Substitutions in a minibinder against a ClbS/DfsB family protein

The target is a ClbS/DfsB family four-helix bundle protein from a candidate division TA06 bacterium.

Target sequence: MENEELTEAWAKGRKLFFDSVEGLSEERASKPYSMGSWSVKDVVAHLVFWDEELLRSIEALMRGDRPAFLDQDWDSLNAREVARRKDQSLEEMLQDLEESGRGVKSLIASLDEGQLSLRRGQKWKTWDVTIEWLVSGNIGHDGHHARKIAAWRNSLRM

Starting binder sequence: MKEKLEGLSAEELAVLWYLSVILDGIKDASKIKDPEERKKAEEFVEKDYEEDKEYAKENGWDKYL

Modelled complex:
Amino acid sequence: MENEELTEAWAKGRKLFFDSVEGLSEERASKPYSMGSWSVKDVVAHLVFWDEELLRSIEALMRGDRPAFLDQDWDSLNAREVARRKDQSLEEMLQDLEESGRGVKSLIASLDEGQLSLRRGQKWKTWDVTIEWLVSGNIGHDGHHARKIAAWRNSLRM
Amino acid sequence: MKEKLEGLSAEELAVLWYLSVILDGIKDASKIKDPEERKKAEEFVEKDYEEDKEYAKENGWDKYL
């Protein structure tokens, strides 16, 4: 697909996430927000990590290498990376997410349709691993968490 | 499902991609040995799946599900 379409979809998903956490207090952001054990701050840290992993994975594909995360236990990886940021404030974490997101957006915008759709023989299950596939995963990930946080906050008003 | 994914918008591809990830999470939860832990994990990921599936339906992206 065209890089403008992909960049716009990515930016829309990221905006939905920032909207979902807008005005949330440090106290509320630090407590578990659903049936799971994660807080909103844990989700933010998790998204920063996956932005960074997306950048590494795109660079790997451009070298002809397999993105490292595809062969890892994602639950173990997520738990470790969330723990790294336990002592940061919500404000610091959101600043980190802004910075990591700028890196993602800049990289997508630098690639043409041929690079975004290029198949290099890497597979995950039945999917061809392309740059546009990796970015689409990041978009879906942001949207998923944004919707869950928004639903949780809506339930607090009842 | 792979042959049907060409020509999708970025947003539709993203939602379908992420639903496939959640489905794998359901499979992993079913393999947990402790029955109480398994039940909690299954309830969590099944709720995730139904919420995202409903979002796909609201947008007309459910014909490949």

All structures and binding effects described here are computed predictions, and none has been measured.

1. Ala10Trp and Glu43Arg together give a variant that is expected to be a weaker binder than the starting design. Ala10, in the binder's first helix, rests against target Met1 and makes a backbone hydrogen bond to target Glu5, while Glu43, in the second helix, only grazes target Met35. The variant cannot be placed reliably on the target, so its contacts are unknown. The bulky indole may not fit where a methyl group sat, although the charge reversal could also contribute. The starting design remains the current lead.

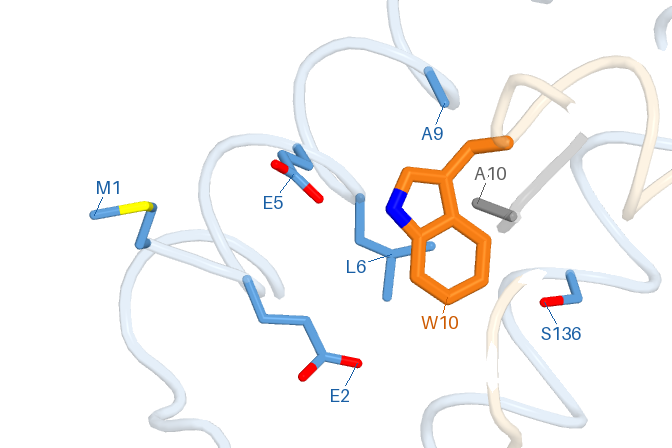
Ala10Trp, with the old side chain in gray, the new one in orange and target residues, including Met1, Glu5 and Leu6, in blue. Only one of the repeated predictions is pictured each time, with dashes for its possible hydrogen bonds; the description keeps to bonds found in a majority of the models.

2. Lys2Tyr with Asp52Glu leaves predicted binding about the same, and neither is kept. Lys2, in the binder's opening loop, forms a salt bridge with target Asp128 but also lies near the positive target Lys123. Tyrosine gives up both the attraction and the repulsion, which may offset each other, and merely brushes target Thr126. In the second helix, Glu52 preserves the aspartate's hydrogen bond to target His144 and salt bridge with target Arg147.

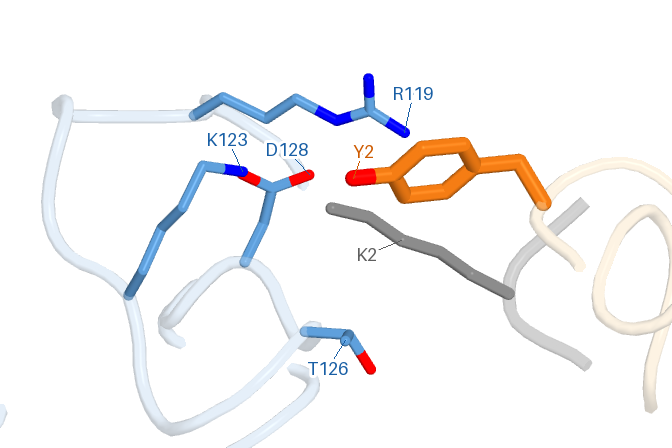
Lys2Tyr beside target Lys123, Thr126 and Asp128.

3. The variant with Tyr18Trp and Lys47Ser is superior by the score and becomes the current lead. Like the tyrosine, Trp18 in the first helix lies over target Gly140, His141 and His144, and it adds a hydrogen bond to His144. Glycine leaves an open patch on a helix surface, which a broad, flat ring may cover well. In the second helix, Ser47 settles against target Met35, which the lysine hardly reached. Binder Trp17 also gains a hydrogen bond to the backbone of target Trp133, and binder Tyr49 and Glu51 meet target His144 and Arg147, respectively. Neither substitution can be credited alone.

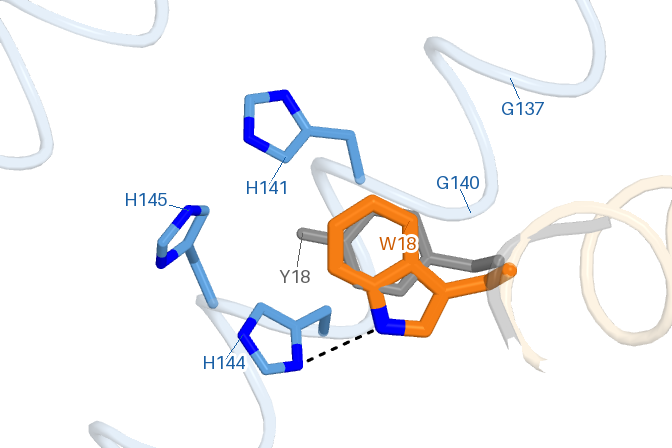
Tyr18Trp with target Gly140, His141 and His144.

4. Combining Trp18Tyr with Asp48Gln is expected to make a weaker binder, so the current lead stands. The restored tyrosine covers the same target residues but lacks the hydrogen bond to target His144. In the second helix, neutral Gln48 offers target Lys148 a hydrogen bond in place of the aspartate's salt bridge. Either loss could explain the decline, which comes despite a new contact between binder Glu51 and that lysine.

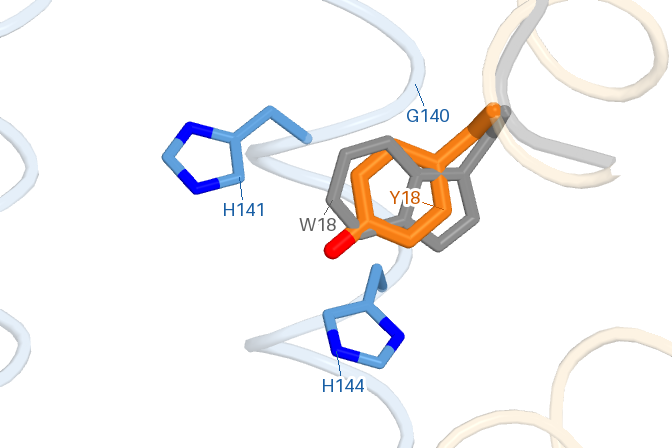
Trp18Tyr next to target Gly140, His141 and His144.

5. With Trp18Met and Asp52Glu, the variant is about level with the current lead by the score and is not adopted. Met18 still covers target Gly140, His141 and His144, though without the hydrogen bond, and Glu52 keeps the polar links to target His144 and Arg147. Other contacts come and go: binder Glu6 gains a salt bridge with target Arg119, for example, while binder Ala10 loses its backbone bond to target Glu5. Covering this patch may therefore matter more than the particular hydrogen bond that tryptophan supplies.

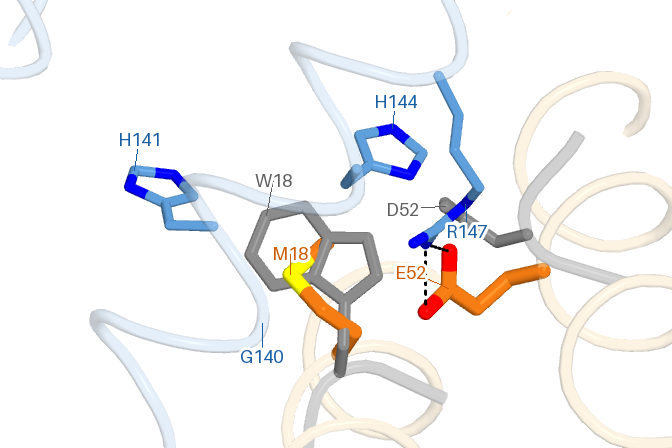
Trp18Met and Asp52Glu with target Gly140, His141, His144 and Arg147.

6. Ala10Lys alone is inferior by the score, and alanine stays. The lysine retains the backbone bond to target Glu5, trades contact with target Met1 for Glu5 and Leu6, and forms a salt bridge with target Glu132. However, binder Leu13 leaves target Ser136, binder Trp17 loses its bond to the backbone of target Trp133, and binder Tyr49 parts from target His144. The long side chain appears to disturb the binder's seating by more than the new salt bridge repays.

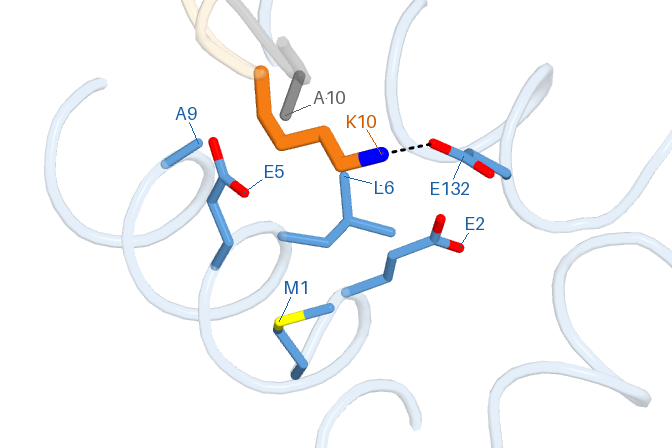
Ala10Lys among target Met1, Glu5, Leu6 and Glu132.

7. A much weaker binder is expected from Leu13Ala with Tyr55Arg, and both are discarded. In the current lead, Leu13 of the first helix fits against target Trp127 and Ser136, and Tyr55 of the second lies along target Arg147. No dependable model of the new complex emerges. Alanine would remove much of the hydrophobic contact, and arginine would put a positive charge beside another, so either could be responsible.

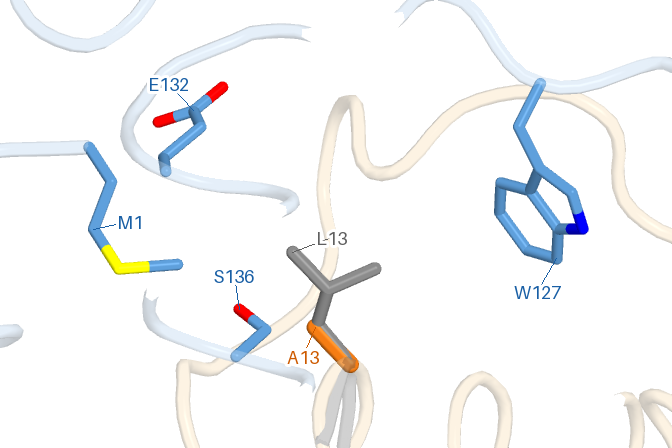
Leu13Ala near target Trp127, Glu132 and Ser136.

8. The single substitution Trp17Asn is expected to yield a stronger binder, and this variant becomes the current lead. Trp17, in the first helix, contacts target Trp133 and Gly137 and hydrogen bonds to the Trp133 backbone. Asparagine gives up Gly137 but keeps the interactions with Trp133 and adds a hydrogen bond to target Ser136. Nearby, binder Ser20 gains a hydrogen bond to target Trp127 and binder Asp24 reaches target Trp124, while some second-helix contacts lapse. A compact amide, able both to donate and to accept hydrogen bonds, seems to suit this site better than a large ring.

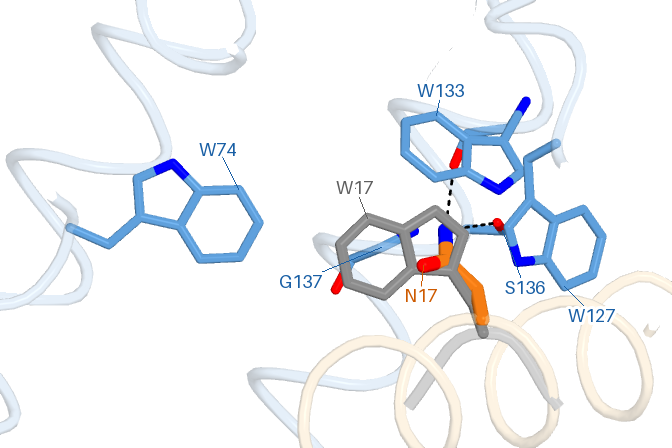
Trp17Asn with target Trp127, Trp133, Ser136 and Gly137.

9. Asn17Lys is far inferior by the score, so asparagine is retained. Lysine still bonds to the backbone of target Trp133 and touches target Trp133, Ser136 and Gly137, but the hydrogen bond to Ser136 is gone. Binder Leu16 also loses contact with target Trp127, although binder Glu11 gains packing against target Lys12. The missing bond and the cost of confining a charged group in a snug site are plausible causes.

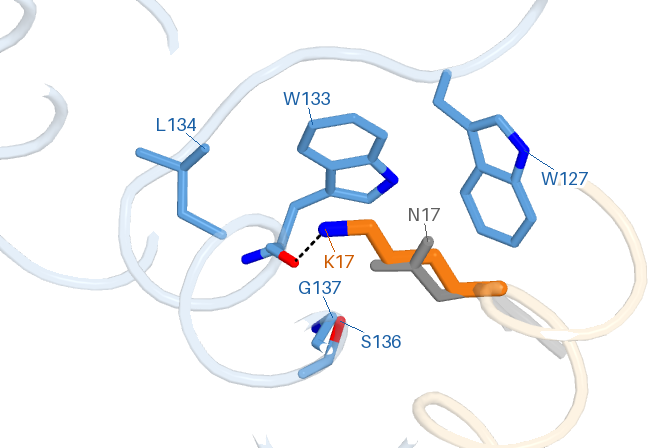
Asn17Lys beside target Trp133, Ser136 and Gly137.

10. The variant carrying Ala10Asn and Glu11Thr is expected to be a far weaker binder and is set aside. In the current lead, Ala10 nestles among target Met1, Glu5 and Leu6, and its neighbour Glu11 forms a salt bridge with target Lys12. The variant's position on the target is too uncertain to assign contacts. Threonine cannot supply that salt bridge, and asparagine may crowd position 10, which would agree with the results for tryptophan and lysine there.

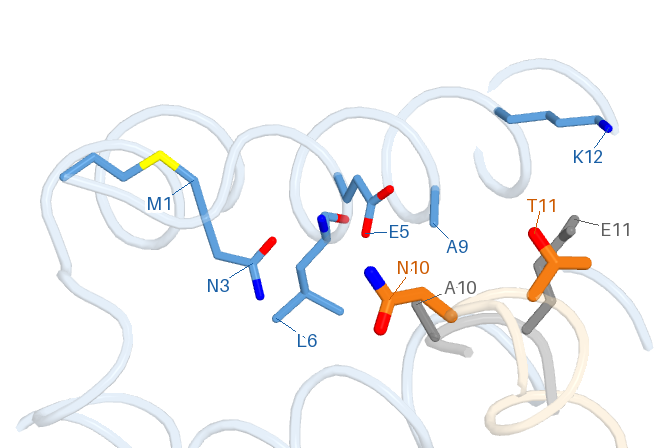
Ala10Asn and Glu11Thr with target Met1, Glu5, Leu6 and Lys12.

11. Ser9Thr with Phe44Glu is superior by the score, and both pass into the current lead. Thr9, in the loop before the first helix, skims target Met1 and Glu5 just as serine did. In the second helix, position 44 exchanges the phenyl ring's contact with target Met35 and Gly36 for a salt bridge with target Lys148, already a partner of binder Asp48. Binder Leu13 gains contact with target Glu132, and binder Glu11 loses its salt bridge with target Lys12. The new charge pair is the likelier source of the gain, but it is not tested separately.

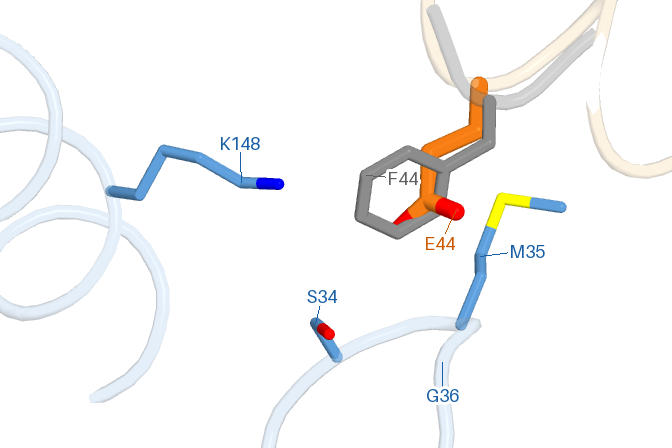
Phe44Glu with target Met35, Gly36 and Lys148.

12. Together, Asn17Glu and Lys40Arg are expected to produce a much weaker binder, leaving the current lead in place. The variant has no trustworthy bound arrangement. Binder Lys40, in the second helix, has no consistent contact with the target, so suspicion falls on position 17. Glutamate is longer than asparagine and charged, and it cannot donate a hydrogen bond to the backbone of target Trp133. Taken with the lysine result, this suggests that the site accepts neither charge readily.

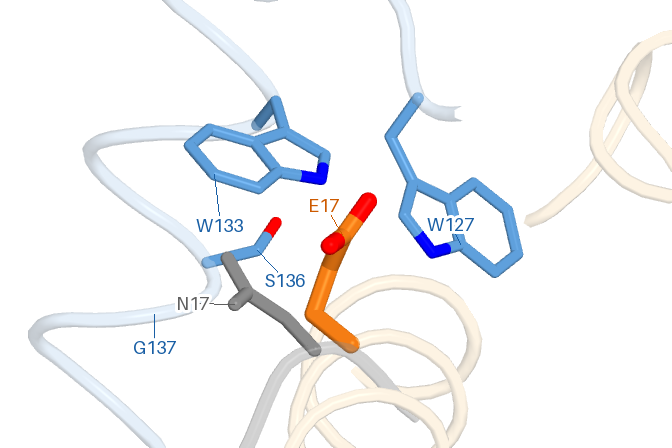
Asn17Glu near target Trp127, Trp133 and Ser136.

13. By the score, Met1Leu with Leu16Val is far inferior, and neither is carried forward. The binder's first residue makes no lasting target contact in either form. Val16, in the first helix, still touches target Trp127, but the binder shifts: its Lys4 leaves target Arg119, its Leu13 leaves target Glu132, and its Asp52 gains packing against target His144. Valine is shorter than leucine and less favorable in a helix, which might cause the shift, though the contacts do not clearly explain so large a decline.

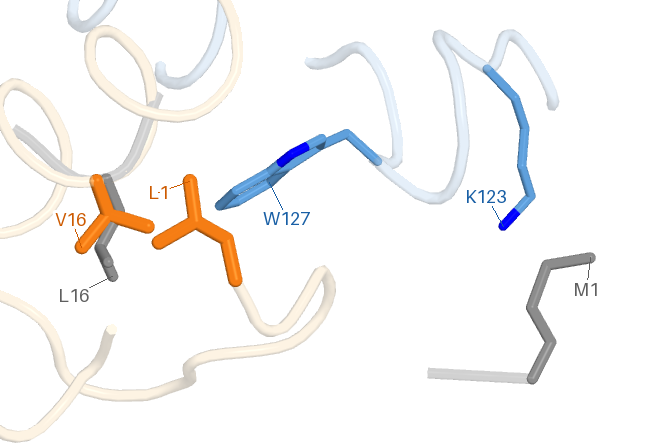
Leu16Val and Met1Leu with target Lys123 and Trp127.

14. Asp52Glu on its own is expected to bind about as well as the current lead, which keeps aspartate. Glutamate holds the salt bridge with target Arg147 but here loses the hydrogen bond to target His144. Among other changes, binder Glu51 gains a salt bridge with target Lys148 and binder Ser20 loses packing against target Trp127. Together with variants 2 and 5, this suggests that negative charge matters more than side-chain length at position 52.

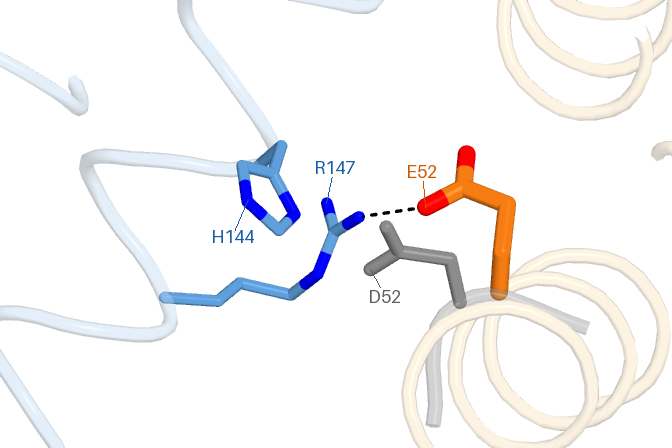
Asp52Glu beside target His144 and Arg147.

15. The pair Lys4Ser and Ser20Gly is far inferior by the score and is dropped. Lys4, in the opening loop, lies against target Arg119 despite their like charges, and Ser20, in the first helix, both touches and hydrogen bonds to target Trp127. The variant's binding geometry is unresolved. Glycine removes the serine side chain and tends to loosen a helix, which may outweigh any relief of repulsion at position 4, but the effects cannot be separated.

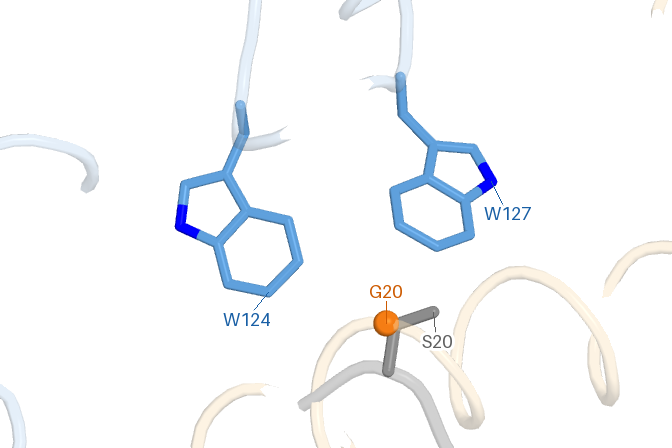
Ser20Gly with target Trp124 and Trp127.

16. Val45Thr makes essentially no difference by the score and is not retained. Neither side chain at this second-helix position engages the target consistently, so a swap between residues of similar shape plausibly leaves the interface alone.

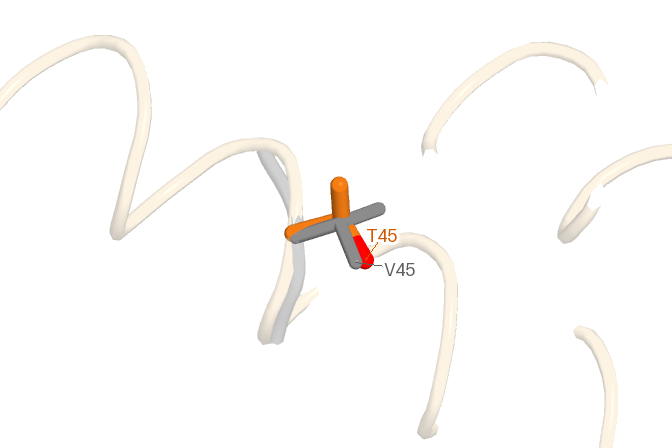
Val45Thr, with no target residue near enough to be drawn.

The best design overall is variant 11, which carries Ser9Thr, Trp17Asn, Tyr18Trp, Phe44Glu and Lys47Ser. It is expected to be a far stronger binder than the starting design, and its interface is modelled with confidence.

Final binder sequence: MKEKLEGLTAEELAVLNWLSVILDGIKDASKIKDPEERKKAEEEVESDYEEDKEYAKENGWDKYL

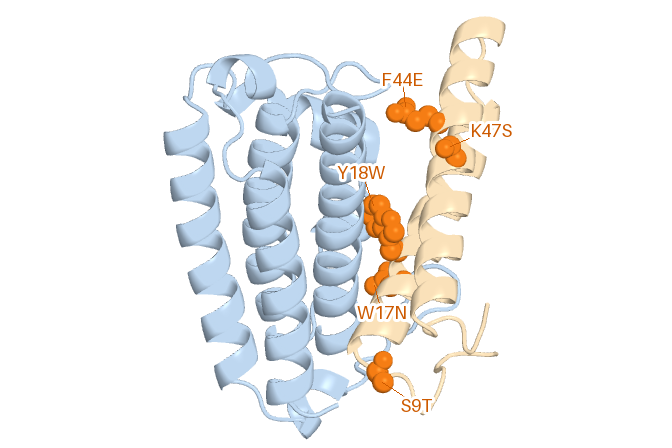
The final complex, with the target in pale blue, the binder in pale orange and the side chains that differ from the start as orange spheres.

The predictions favor a first helix that fits closely against the target. Binder position 10 does best as a small alanine beside target Met1, Glu5 and Leu6. Position 17 does best as a neutral asparagine bonding to target Trp133 and Ser136, the only gain traced to a single substitution. Position 18 suits a large side chain over target Gly140, His141 and His144, with tryptophan retained and methionine apparently tolerated. Binder Leu13, Leu16 and Ser20 gather around target Trp127 and seem worth preserving, although each is changed only alongside another residue.

On the second helix, the predictions favor acidic residues facing the target's positive charges: binder Glu44 and Asp48 toward target Lys148, and aspartate or glutamate at position 52 toward target Arg147, against which binder Tyr55 also rests. They disfavor larger residues at position 10 and charged ones at position 17. With less certainty, they also argue against trimming the side chains around target Trp127, neutralizing binder Asp48 or placing a positive charge beside target Arg147.